The surface this binder covers is a largely helical stretch of a bacterial protein annotated as containing a putative MazG nucleotide pyrophosphohydrolase catalytic core. Leucines and small residues run along it, mixed with charged side chains, and a tyrosine sits near one end. The binder is a 94-residue helical miniprotein. All the structures and binding changes here come from computation, and none has been observed in an experiment.

Target sequence: MKTKNKNSKNEINVVDEIMAEVTRATQKFPTWPDDPLHALAVIGEEFGELTKEALQLTYEPHKSSPEAMRKEAIQCAAMSLRFAMSLDRYKHRRCVQHSPTR

Starting binder: HFDTPEEELEALARFMDQTYEGTSEAAEILAKPPRGEPVDRDRLARAIRRLADLRAEIVAARARARAEAVRLNLRNFRKQIDIYLKYLRIVAAQ

At the start, the binder's third helix makes most of the contacts, running from the target's L37 to its Y59 and E60, while L30 on the first helix also touches that tyrosine. Each mutant is built on, and compared with, the best design so far, called the template.

We begin with E6Y and P34D in the first helix and I83L and Y87L in the third. This mutant scores far below the template. Binder I83 had rested on the target's T51 and K52, and Y87 had covered its L55, Q56 and Y59 while hydrogen-bonding to its E60. Leucine offers neither ring nor hydroxyl, but the mutant has no reliable pose, and no single mutation can be blamed.

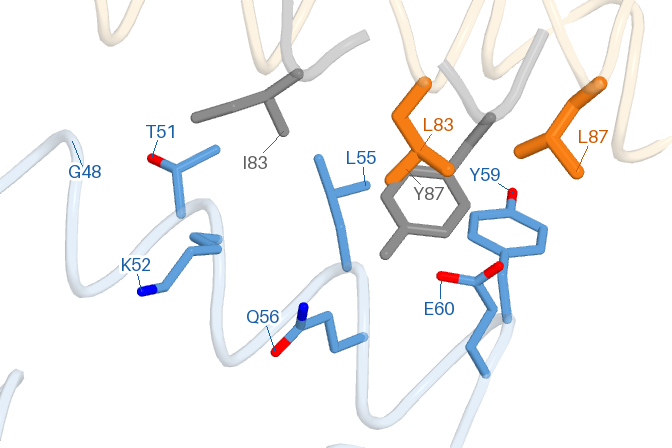
Y87L and I83L near the target's T51, L55 and Y59, with old side chains gray, new ones orange and target residues blue. Here and below, any dashes link polar atoms that lie close in one sampled model; a bond that most other predictions lack is treated as absent in the text.

Combining E6D, M16L, R75L and Q80R is predicted to be neutral. The first three positions have little or no contact with the target. At 80, in the third helix, arginine keeps glutamine's hydrogen bond to the target's T51 but gives up the packing on T51 and F47.

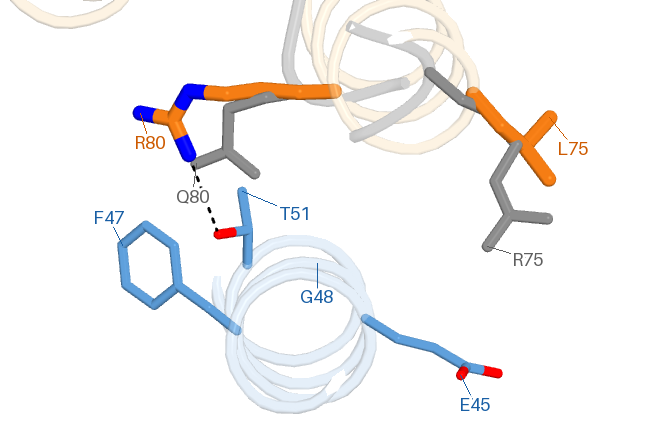
Q80R and R75L beside the target's E45, F47 and T51.

With E6R, R75F, I83V and Y87H, the binder is predicted to bind much more weakly. No dependable pose emerges. Positions 83 and 87 both get smaller side chains, which may leave the target's T51 to Y59 stretch poorly covered, though the other mutations could contribute.

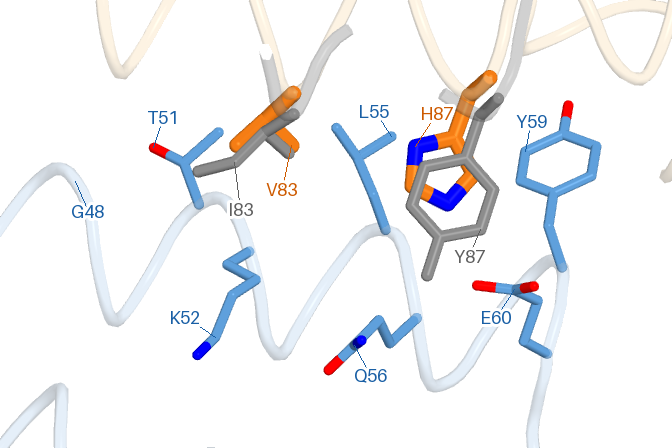
Y87H and I83V facing the target's K52, L55 and Y59.

P33E, in the first helix, scores level with the template. The proline had no lasting contact, and glutamate only grazes the target's Y59. The binder's neighboring P34 settles against target T58 and Y59, without evident benefit.

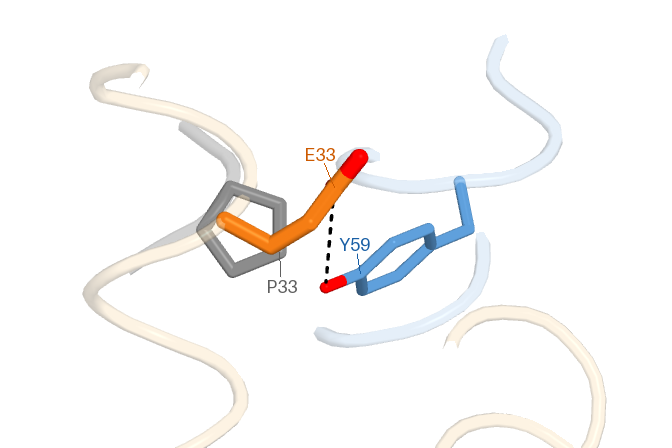
P33E near the target's Y59.

A mutant carrying E6K, L30F, A67V and N73L is expected to be a weaker binder. On the third helix, L73 packs against the target's L37, L40 and A41 but cannot make asparagine's hydrogen bond to the L37 backbone. The pose shifts, and binder N76 and position 30 lose their bonds to the backbone of target A41 and to Y59, respectively. New contacts at the binder's N-terminus apparently do not compensate.

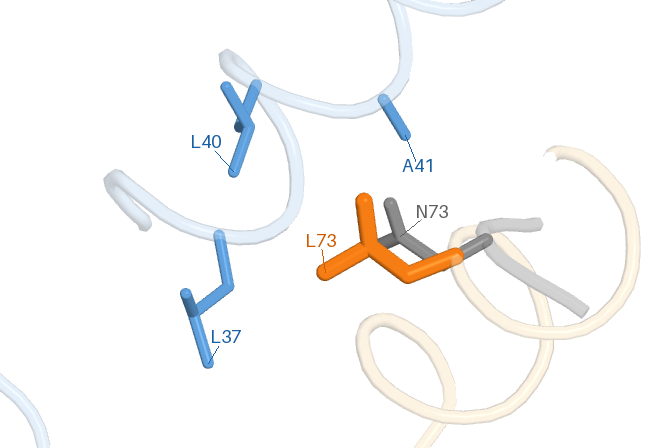
N73L against the target's L37, L40 and A41.

Together, P5L, L30I, A69P and Y87A are predicted to be strongly deleterious. The binder's I30 preserves leucine's contacts, and L5 and P69 both reach the target's R93. Alanine at 87, however, merely brushes target L55. Losing the ring is the likeliest cause, although it is not tested alone.

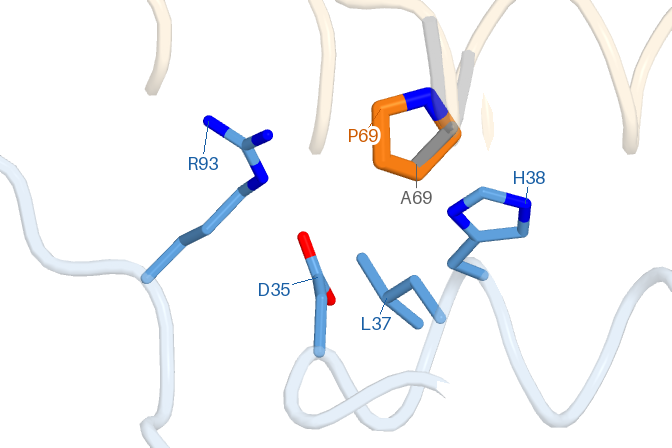
A69P among the target's D35, L37, H38 and R93.

The set P33L, L72F, N76L and Y87R scores far below the template. There is no trustworthy pose to inspect. In the third helix, it enlarges a leucine that lay on the target's H38 and A41, removes the amide bonded to that alanine's backbone, and swaps the ring at 87 for a flexible charge. Any of these could hurt.

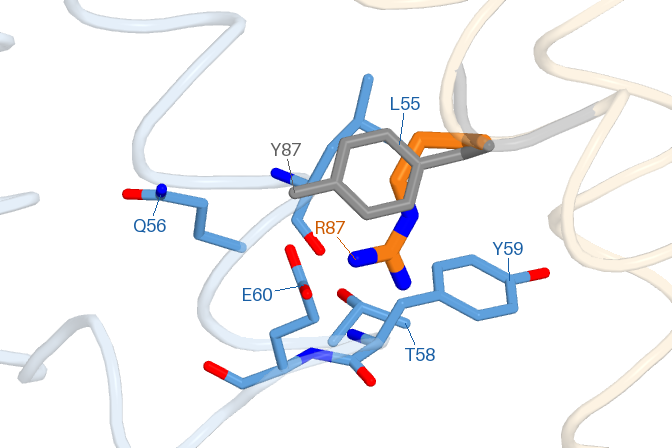
Y87R, laid onto the earlier design's pose, near the target's L55, Y59 and E60.

Q80E is predicted to bind more tightly, and becomes the template. Glutamate has nearly the shape of glutamine, and it keeps both the packing on the target's F47 and T51 and the hydrogen bond to T51. A charged acceptor may strengthen that bond. Elsewhere, binder P34 now packs against target Y59.

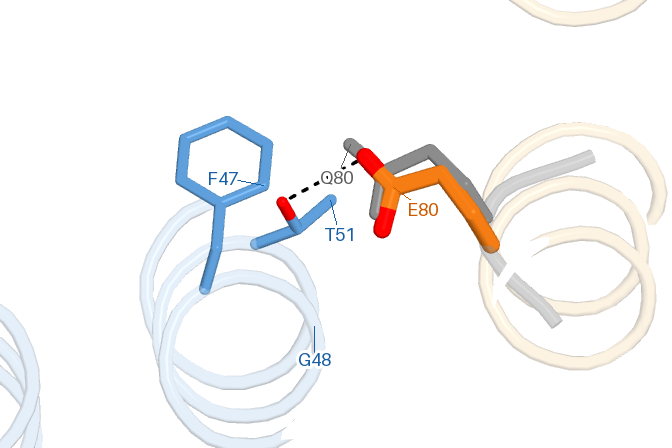
Q80E beside the target's F47, G48 and T51.

E6L, early in the first helix, is expected to leave binding unchanged. Leucine keeps the contact with the target's C95 and adds Q97, while binder L9 loses target R93. This outlying patch seems to have little to offer.

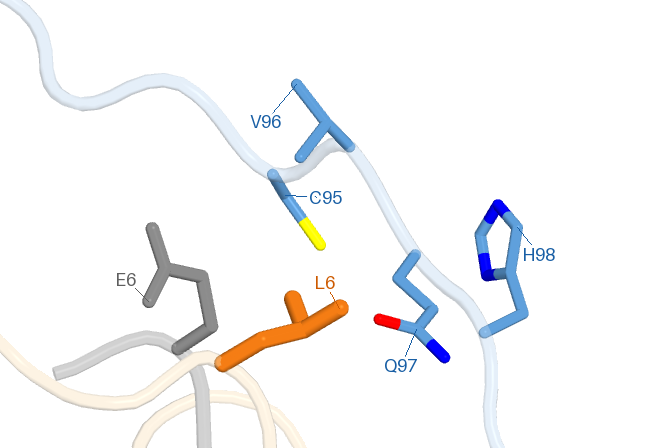
E6L near the target's C95 and Q97.

With E80Y, the binder scores below the template. Tyrosine lies across the target's G44, F47 and G48 and bonds to the G44 backbone, but the charge and the T51 hydrogen bond are gone. Binder I83 also comes off that threonine, suggesting the ring is an awkward fit.

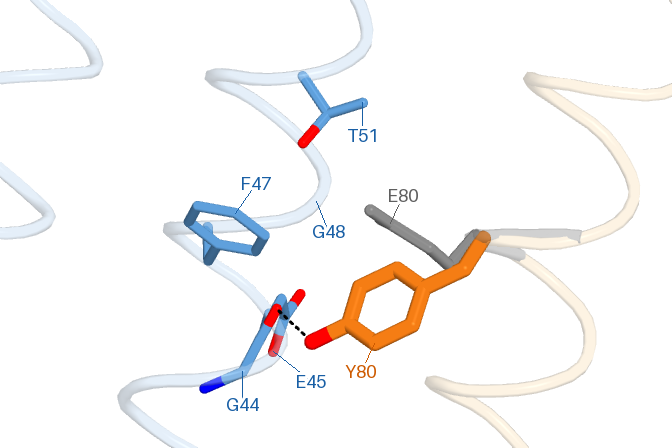
E80Y over the target's G44, F47, G48 and T51.

A69P on its own is predicted to be neutral. Proline is often tolerated at the start of a helix, and here, at the head of the third, it keeps alanine's contacts with the target's L37 and H38 and adds D35. It probably did not cause the earlier drop that accompanied Y87A.

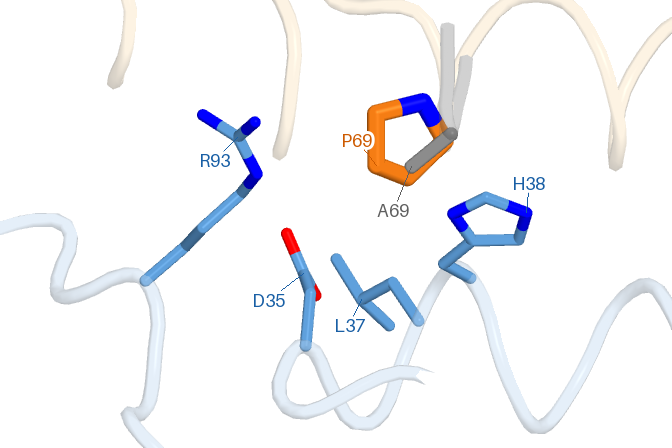
A69P next to the target's D35, L37 and H38.

R75Q also scores about the same as the template. In this setting, neither side chain holds a steady contact with the target from the third helix, so removing the charge appears to cost little.

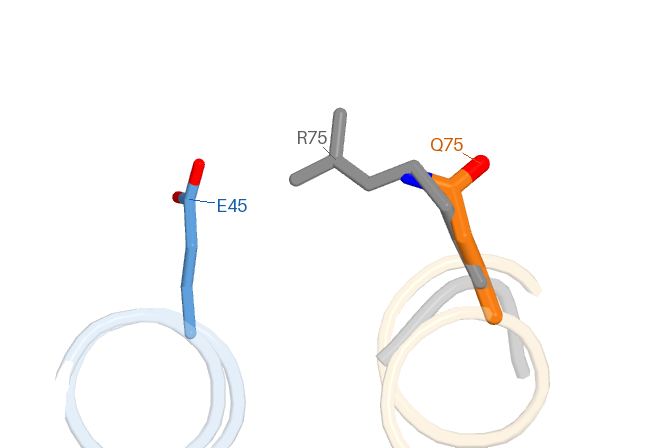
R75Q near the target's E45.

For K86Y, late in the third helix, predicted binding is unchanged. Lysine formed a salt bridge with the target's E60 but also sat near its like-charged K63. Tyrosine hydrogen-bonds to E60 instead, so the lost attraction and the relieved repulsion may cancel.

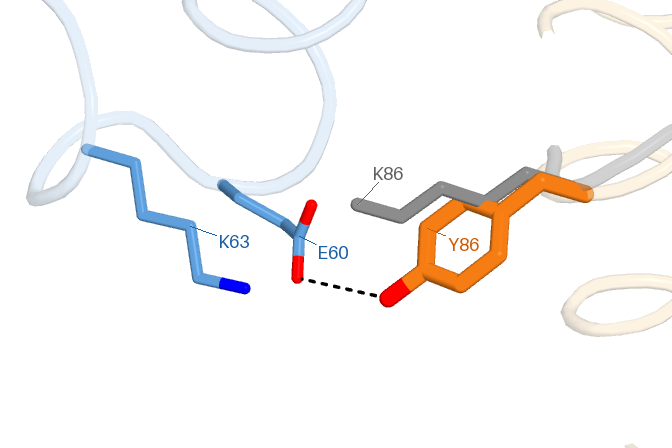
K86Y by the target's E60 and K63.

F2Y, in the binder's N-terminal loop, is predicted to be neutral. Neither ring stays in contact with the target, leaving the added hydroxyl without a partner there.

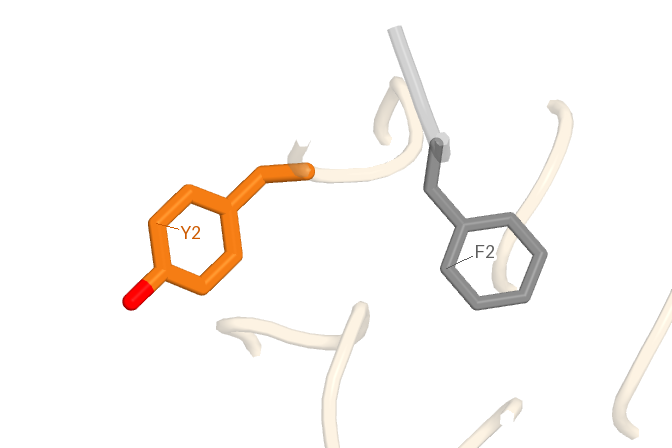
F2Y, with the old binder laid onto the new pose and no target residue close enough to draw.

L30G is expected to be a far weaker binder. The backbone hydrogen bond to the target's Y59 survives, but the leucine's packing on that tyrosine disappears, as does that of binder P34. This points to nonpolar contact with Y59 as important, though glycine may also loosen the first helix.

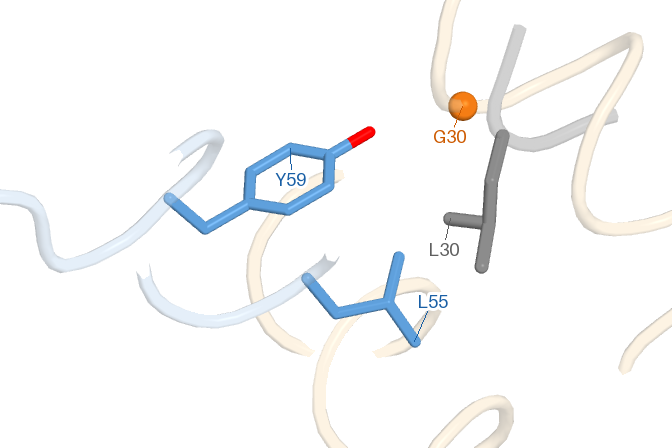
L30G beside the target's L55 and Y59.

Shortening the acid at 80 with E80D scores above the template and replaces it. Aspartate only skims the target's G48, giving up the F47 packing and the T51 hydrogen bond. Binder N76 moves from target G44 to E45, and I83 loses some packing. These contacts do not explain the gain, but they show the T51 bond is dispensable, so the charge may be what helped with Q80E.

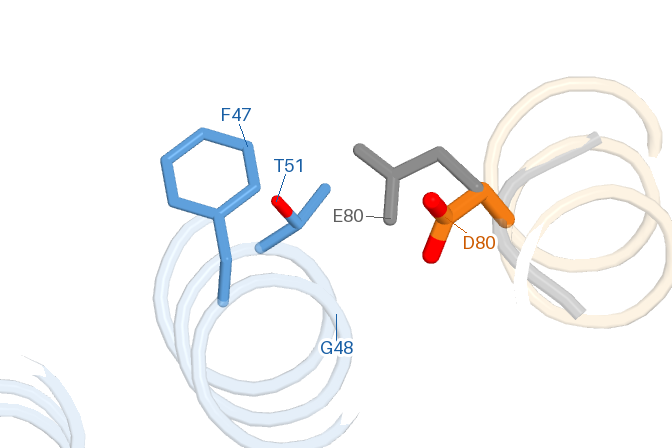
E80D near the target's F47, G48 and T51.

The combination of P33A, I58V, K86H and Y87F is predicted to bind more tightly, and all four are carried forward. Binder A33 hardly reaches the target, and V58, in the second helix, has no steady contact. F87 keeps a ring on the target's L55, Q56 and Y59 but drops the hydrogen bond to E60, while H86 bonds to E60 without lysine's full charge near target K63. The binder's L30, K79 and I90 gain contacts with target L55, E45 and E60, respectively. The credit cannot be divided among the mutations.

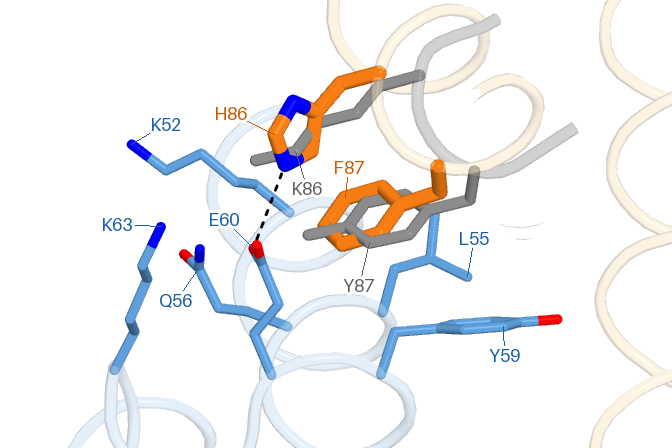
Y87F and K86H facing the target's L55, Y59, E60 and K63.

A mutant with P34K, A69S, F87Y and I90M is predicted to bind more weakly. The binder's K34, S69 and Y87 add hydrogen bonds to the target's T58 backbone, D35 and E60, respectively. But near the end of the third helix, M90 and V91 lose hold of target Y59, and the binder's L30 packing on L55 and K79 salt bridge to E45 go too. Exposed hydrogen bonds, which compete with water, may be a poor trade for these contacts.

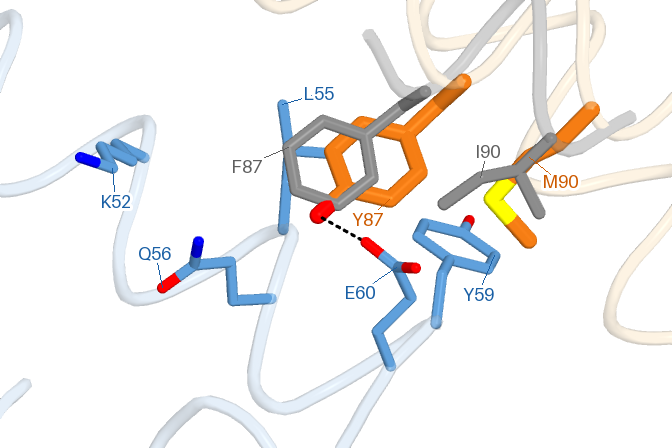
F87Y and I90M near the target's L55, Y59 and E60.

The best design overall therefore carries P33A, I58V, Q80D, K86H and Y87F. It scores far above the starting binder, and its interface is predicted with confidence.

Final binder: HFDTPEEELEALARFMDQTYEGTSEAAEILAKAPRGEPVDRDRLARAIRRLADLRAEVVAARARARAEAVRLNLRNFRKDIDIYLHFLRIVAAQ

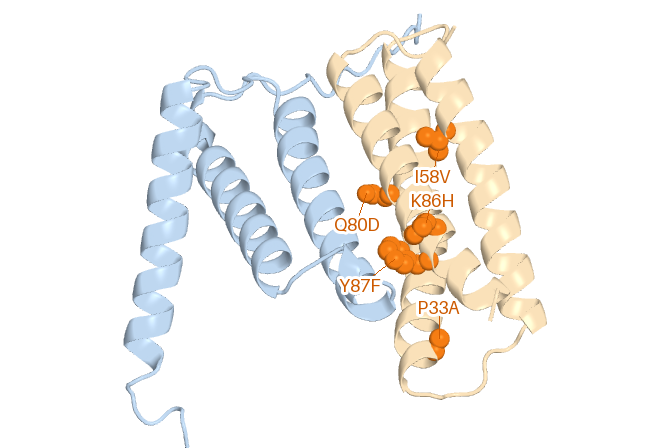
The final complex, with the target pale blue, the binder pale orange and the side chains that differ from the start as orange spheres.

The predictions favor a binder that surrounds the target's L55 and Y59 with nonpolar side chains: leucine at 30 and a large aromatic ring at 87, supported by P34, Y84, I90 and V91. Every mutant with leucine, histidine, alanine or arginine at 87 scores far lower, though always alongside other mutations. At 80 they favor an acid, with aspartate ahead of glutamate, and at 86 a hydrogen-bond donor for the target's E60 seems sufficient.

Further along, the best design uses the amides of N73 and N76 to bond to the backbone of the target's L37 and A41, with A69 and L72 packing on its H38 and with R75 and K79 pairing with its E45. The predictions argue against glycine at 30, tyrosine at 80 and, less firmly, leucine in place of either asparagine. Extra contacts at the edges of the site show no clear predicted benefit, least of all when they come with a loss of packing on the target's Y59.